The target was a DUF1659 domain-containing protein from Eubacteriales.

Target sequence: MSINSTHAETAMVVRYQTGLNAEGLPLTRQKSLAKVKESAAIEEVYAVATALFSLLEYPIVEIRRNSSYILTEE

Starting antibody Fv, with the heavy and light chains each numbered sequentially: VH: QVQLVQSGAEVKKPGASVKVSCKASGYISLAAVINWMRQAPGQGLEWMGWIFVLIDLTKYADKFQGRVTFTLDTSISTAYMELSRLRSDDTAVYYCARSKNILDPLDYWGQGTLVTVSS VL: DVVMTQSPLSLPVTLGQPASISCRSSQSLVSRNGITLLHWYLQKPGQSPQLLIYKVSNRFSGVPDRFSGSGSGTDFTLKISRVEAEDVGVYYCMQTTKLPPTFGQGTKLEIK

The two are predicted to dock like this:
Amino acid sequence: MSINSTHAETAMVVRYQTGLNAEGLPLTRQKSLAKVKESAAIEEVYAVATALFSLLEYPIVEIRRNSSYILTEE
Amino acid sequence: QVQLVQSGAEVKKPGASVKVSCKASGYISLAAVINWMRQAPGQGLEWMGWIFVLIDLTKYADKFQGRVTFTLDTSISTAYMELSRLRSDDTAVYYCARSKNILDPLDYWGQGTLVTVSS
Amino acid sequence: DVVMTQSPLSLPVTLGQPASISCRSSQSLVSRNGITLLHWYLQKPGQSPQLLIYKVSNRFSGVPDRFSGSGSGTDFTLKISRVEAEDVGVYYCMQTTKLPPTFGQGTKLEIK
């Protein structure tokens, strides 16, 4: 018996700062961009995220790459 | 070194659609963006929009929104631009060009595809 | 949209003499990282455009050093120190700081 792992999707998730809350701490939001190519290097993901959010003029707090996989039995 | 080779010239009637291909040879980073421009006879360059290679994201210039669609077939390294409901003022040379990222200049251009729309 | 205005629109030049092309933007082209995203292209007769200068003053690979770019904010200049026959064509400035990217209307350089 063997279990196969099949890539389902990858998303780029960017947390960015939109302002400050009442306590003076950063307000943040997330944007998830779907259908990132599975083969993408982390350098490519980082480059695209930073350029896109430069256009939006929001400071980036963090960039994540989330991948999901479907497990099946042969 | 990157080369972009576009499909050949097309003659269309008003109301038809045209689909122009842009095949890349050589290495293109997934961070790259394929831009589409056009140039009417004797006129300047007009940006039509872009499509990202890495993510499912497109941007169309407002003038073309609703009439233009960009697609990619990464298995054959080819980008496509389809323009529908053609008018005579859509007669132009259509270009694809690559940027390394969305804020970068267009460093490699296709040879252009003349689309003529006439009744 | 950011409007890019070139002058002159037609530029006849004697071989070996300098040439200067102006490009003005309706808004500052400085990105929030402090980088100015203004580029120059040459379209030779019968050819597609080719990149000459990027980010105001950086020459693209293979571009002769007689081409130089300068400027800041909203005012930019492309200079050719000594015009050669191969420099004939239409020059475009382009900004990529703001969406949508926009081109100037072009400057046709021709030999007198």

Every structure and every effect on binding described here was computed, and none was measured.

The first mutant carried heavy L54F in CDR-H2. The leucine lay against target V36, A40, V45 and V48, and its backbone formed a hydrogen bond with the backbone of target K37. Predicted affinity decreased sharply. The mutant could not be placed reliably on the target, probably because an aromatic ring was too bulky for this hydrophobic pocket. The starting sequence remained the working design.

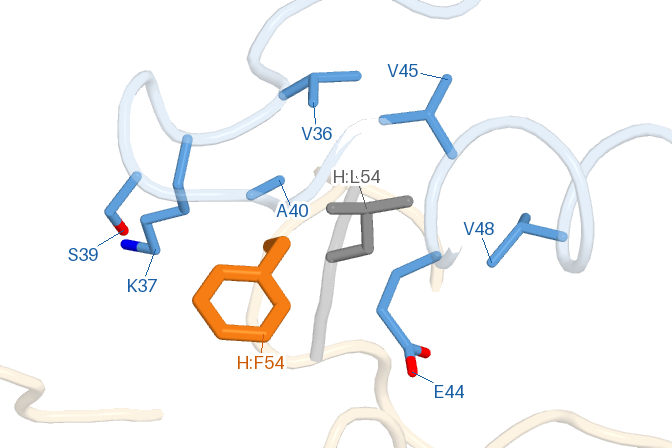
Heavy L54F, with the old side chain in gray, the new one in orange, and target V36, K37, S39, A40, E44, V45 and V48 in blue. Dashes in these pictures mark polar contacts in a single prediction; the description keeps to bonds found in a majority of the models.

Heavy L30G removed a CDR-H1 side chain that rested on target K37, A40 and E44. Predicted affinity was essentially unchanged, and the substitution was not kept. Glycine gave up that packing but preserved a backbone hydrogen bond to target E44, which also gained a contact with heavy L54. Either the side chain at heavy 30 contributed little, or the new contact made up for it.

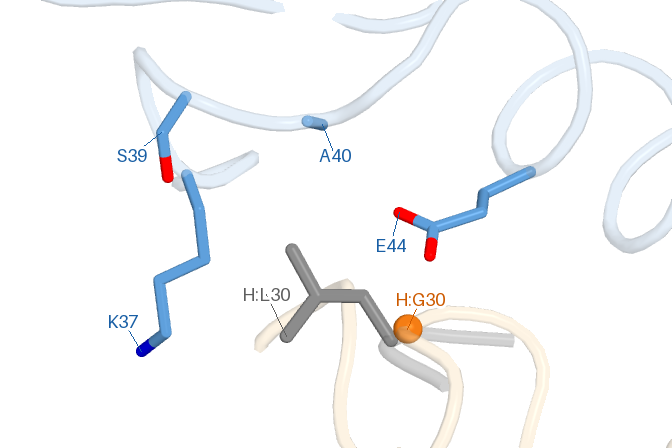
Heavy L30G beside target K37, S39, A40 and E44.

In CDR-H3, heavy I102R replaced an isoleucine that touched A51, L52 and L55 on a target helix. The result was a large decrease in predicted affinity, with no dependable model of the complex. Those target side chains are all nonpolar, so arginine would likely have had to bury its charge without a partner.

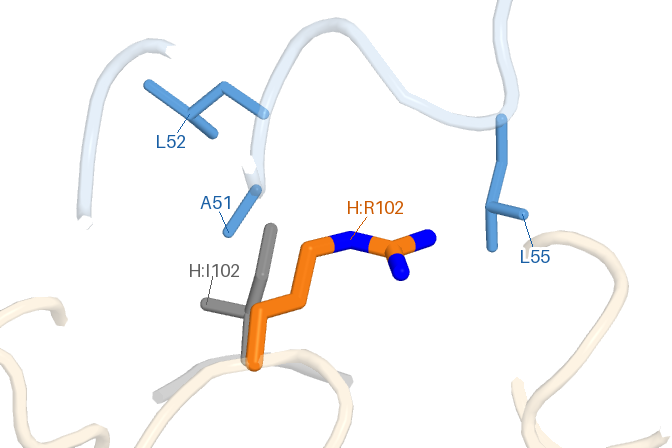
Heavy I102R with target A51, L52 and L55.

Heavy A31V enlarged a CDR-H1 residue that only grazed target E44, A47 and V48. Predicted affinity fell steeply, and the binding mode became uncertain. A light contact need not mean spare room: the gap may have admitted a methyl group but not a branched side chain.

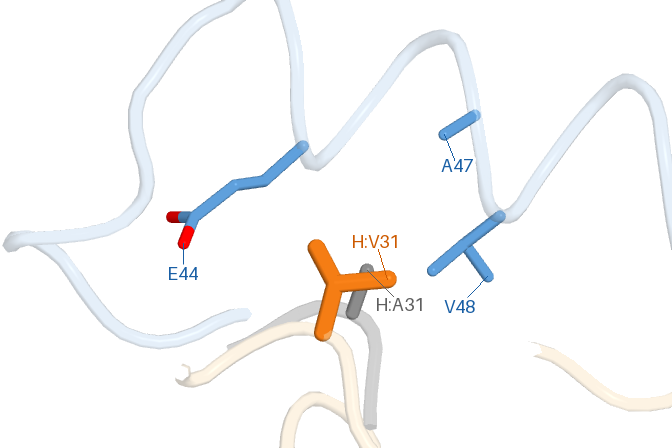
Heavy A31V near target E44, A47 and V48.

Heavy L30I exchanged the leucine lying on target K37, A40 and E44 for its isomer. This mutant showed a large decrease in predicted affinity and had no convincing placement. Since glycine had been tolerated, lost leucine contacts were an unlikely cause. Isoleucine branches at the beta carbon, next to the backbone, and may have distorted the loop where it bonded to target E44.

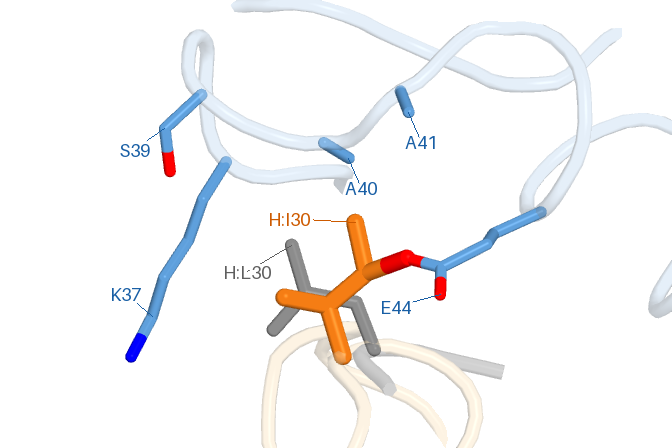
Heavy L30I alongside target K37, S39, A40, A41 and E44.

Heavy I102L made the opposite exchange at the position facing target A51, L52 and L55. Predicted affinity increased, and this mutant became the working design. Leucine touched the same residues, while neighboring heavy N101 gained packing against target A47. Moving the branch away from the backbone plausibly let the loop sit more comfortably on the helix, while keeping the nonpolar character that arginine had lacked.

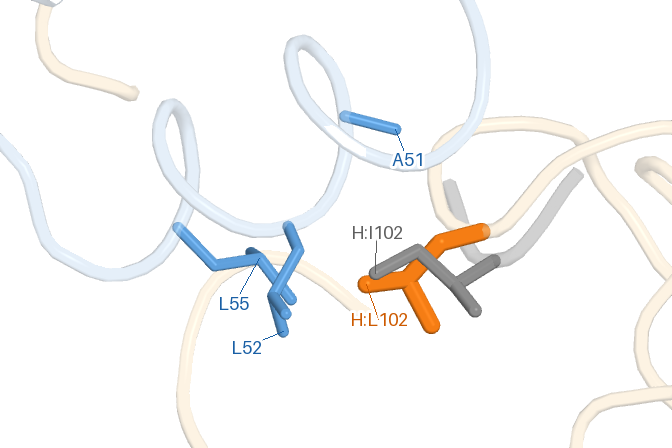
Heavy I102L with target A51, L52 and L55.

Heavy L54F was then made in this new background, where the leucine contacted target V36, V45 and V48 and retained its backbone bond to target K37. Once again predicted affinity decreased greatly, and no reliable complex emerged. The change in CDR-H3 had apparently done nothing to make room for a ring here.

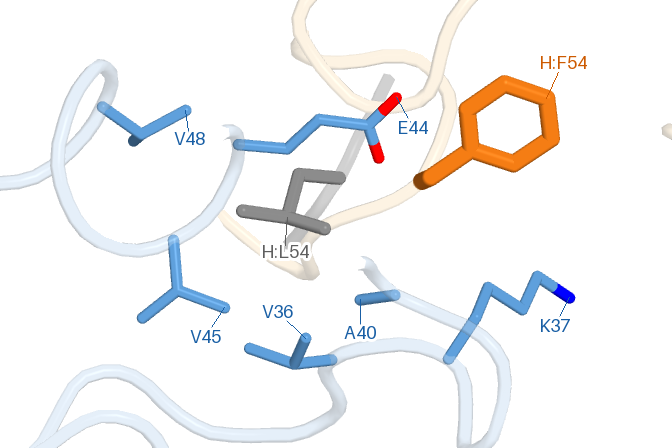
Heavy L54F among target V36, K37, A40, E44, V45 and V48.

Heavy L103Y altered a CDR-H3 leucine that leaned on target A51 and L55. A large decrease in predicted affinity followed. Tyrosine still reached both residues, and heavy F52 gained a contact with target L52. However, packing was lost between heavy I55 and target M12, heavy N101 and target A47, and heavy L102 and target L55. The larger ring seemed to keep its own contacts by displacing other parts of the interface.

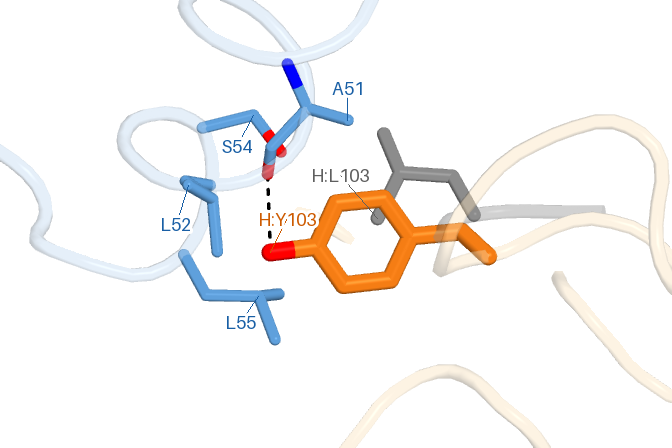
Heavy L103Y beside target A51, L52, S54 and L55.

Heavy S29D changed a CDR-H1 serine that was hydrogen-bonded to target E44. Predicted affinity dropped far below that of the working design, and the mutant's position on the target was left in doubt. A serine hydroxyl can donate a hydrogen bond to glutamate, whereas an aspartate side chain normally cannot, and its negative charge probably added repulsion.

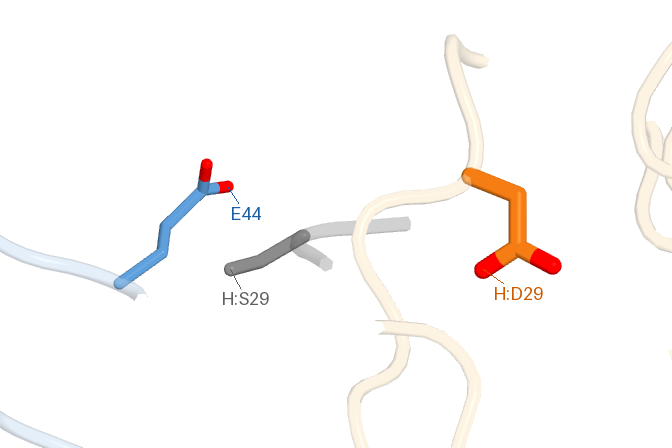
Heavy S29D, laid onto the earlier design's pose, with target E44.

Heavy L54Q put an amide in place of the leucine nestled among target V36, V45 and V48. It decreased predicted affinity severely and gave no trustworthy binding mode. Glutamine is costly to strip of water, and valine side chains offer no hydrogen bonds in return. Together with the phenylalanine results, this suggested a pocket selective for both shape and hydrophobicity.

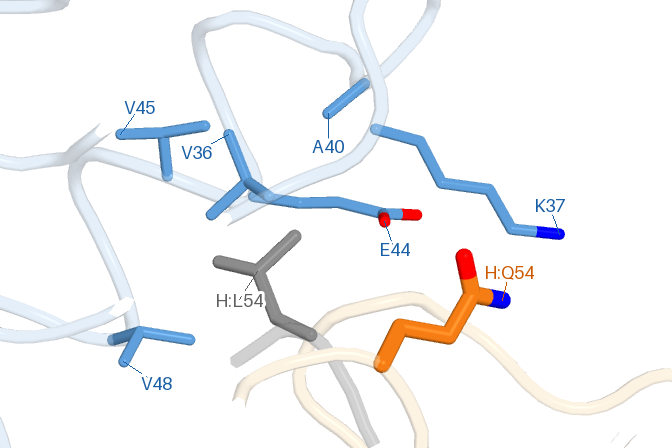
Heavy L54Q among target V36, K37, A40, E44, V45 and V48.

One position along CDR-H2, heavy I55M replaced an isoleucine in contact with target M12, L33 and V36. There was an increase in predicted affinity, so the substitution joined heavy I102L in the working design. Methionine had the same partners, and heavy N101 lost its packing against target A47, so the contacts alone did not explain the gain. A flexible, unbranched side chain may simply have fitted this patch more closely.

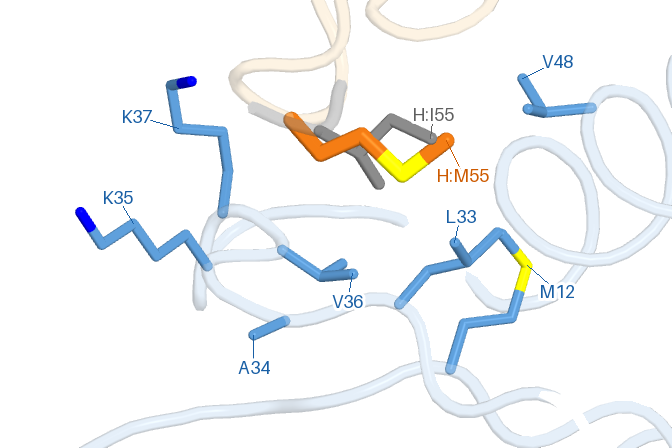
Heavy I55M with target M12, L33, A34, K35, V36, K37 and V48.

Heavy W50Y swapped one aromatic residue for another where CDR-H2 met target L55. Predicted affinity decreased, and tryptophan stayed. Tyrosine made no consistent contact with the target, although heavy N101 regained its packing against target A47. The smaller ring probably fell short of the helix.

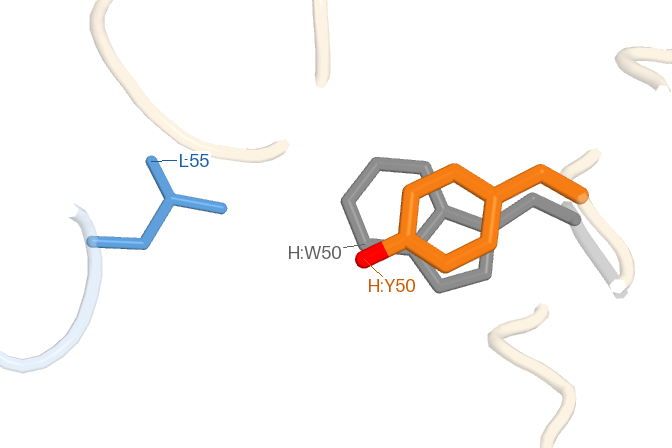
Heavy W50Y and target L55.

Heavy F52I, also in CDR-H2, replaced a phenylalanine that sat against target V48. The substitution increased predicted affinity and was carried into the working design. Isoleucine kept that contact, while the hydrogen bond from heavy N101 to the backbone of target A47 disappeared. No added contact accounted for the improvement, but a compact aliphatic side chain may have matched the valine better than a flat ring did.

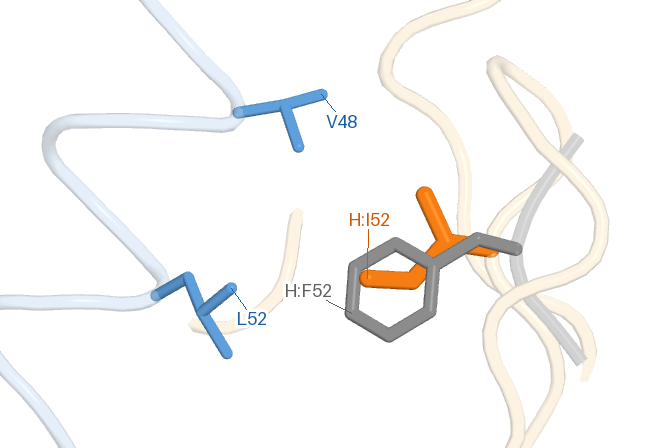
Heavy F52I near target V48 and L52.

Heavy V53T introduced a hydroxyl at a residue that engaged target K37 through a backbone hydrogen bond. Predicted affinity went down, so valine was retained. That bond survived, and the one from heavy N101 to target A47 returned, but heavy L103 lost contact with target A51 and light N33 lost a hydrogen bond to target S54. The effect looked indirect, perhaps because a polar group close to the backbone shifted the loop and the seating of the Fv.

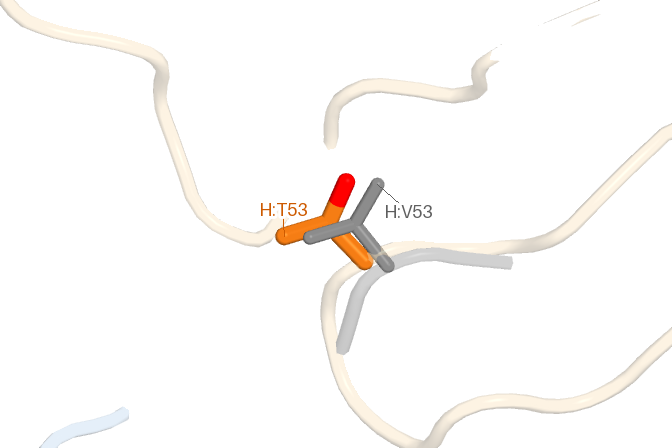
Heavy V53T, with no target residue close enough to be drawn.

Heavy I52P placed proline where the recently added isoleucine touched target V48. This brought a decrease in predicted affinity. Proline had no lasting contact with the target, and packing was lost between heavy L54 and target V45, heavy T74 and target K37, and heavy L102 and target L55. Heavy L57 gained a contact with target L52 and heavy N101 bonded to target A47, evidently without compensating. Proline probably lacked the reach of isoleucine or phenylalanine and constrained the loop as well.

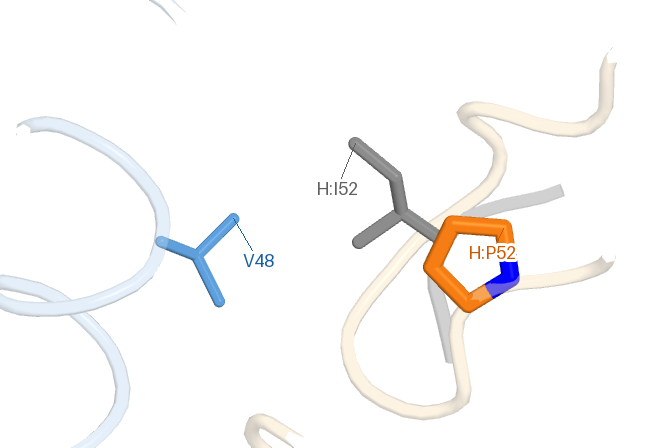
Heavy I52P and target V48.

Heavy V53Y installed a large aromatic side chain on the residue whose backbone bonded to target K37. Predicted affinity held about level, and the working design kept valine. The backbone bond persisted and no other contacts changed. The side chain probably lay clear of the target, and tyrosine, unlike threonine, holds its hydroxyl far from the backbone.

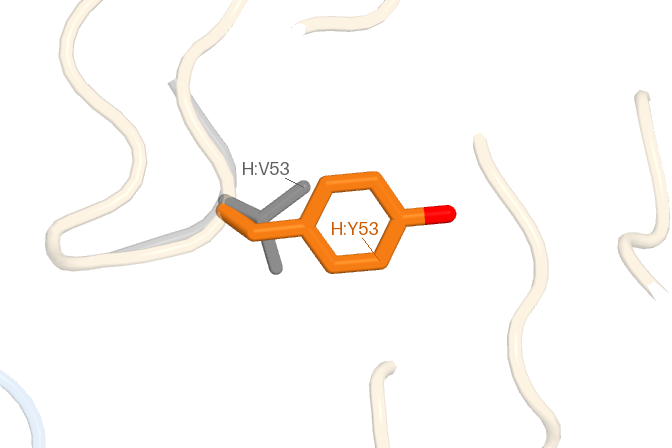
Heavy V53Y, with no target residue near enough to show.

The best design combined heavy F52I/I55M/I102L. Its predicted affinity was far higher than that of the starting Fv, though its interface was modelled with only moderate confidence.

Final Fv: VH: QVQLVQSGAEVKKPGASVKVSCKASGYISLAAVINWMRQAPGQGLEWMGWIIVLMDLTKYADKFQGRVTFTLDTSISTAYMELSRLRSDDTAVYYCARSKNLLDPLDYWGQGTLVTVSS VL: DVVMTQSPLSLPVTLGQPASISCRSSQSLVSRNGITLLHWYLQKPGQSPQLLIYKVSNRFSGVPDRFSGSGSGTDFTLKISRVEAEDVGVYYCMQTTKLPPTFGQGTKLEIK

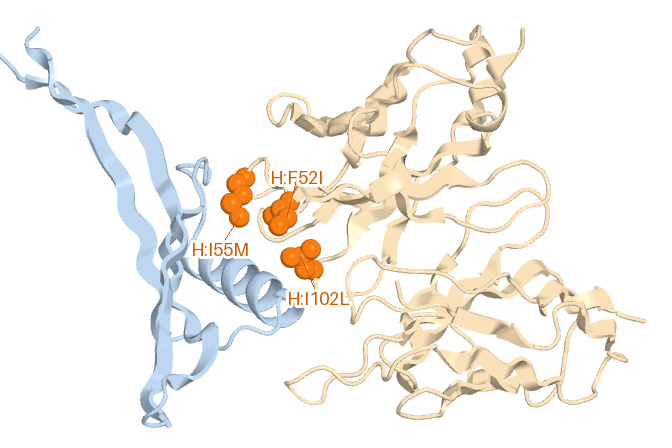
The whole final complex, with the target in pale blue, the binder in pale orange and the side chains that differ from the start as orange spheres.

Overall, the predictions favored medium-sized, nonaromatic hydrophobic side chains at the center of the interface. In CDR-H2, that meant isoleucine at heavy 52 against target V48, leucine at heavy 54 among target V36, V45 and V48, and methionine at heavy 55 on target M12, L33 and V36. In CDR-H3, leucines at heavy 102 and 103 together covered target A51, L52 and L55.

Polar contacts surrounded this core. Heavy S29 and the backbone of heavy 30 bonded to target E44, and the backbones of heavy 53 and 54 bonded to target K37. Light R32 and K98 engaged target E57, light N33 bonded to target S54, and light L99 added packing on target L55, although no mutant tested the light chain.

The predictions disfavored the aromatic rings tried at heavy 54 and 103, polar or charged groups at heavy 54 and 102, and an acid facing target E44. They also went against beta branching at heavy 30 and 31, proline at heavy 52, threonine at heavy 53, and tyrosine in place of heavy W50. What they favored most consistently was a hydrophobic side chain shaped to its patch, even when it touched no additional target residues.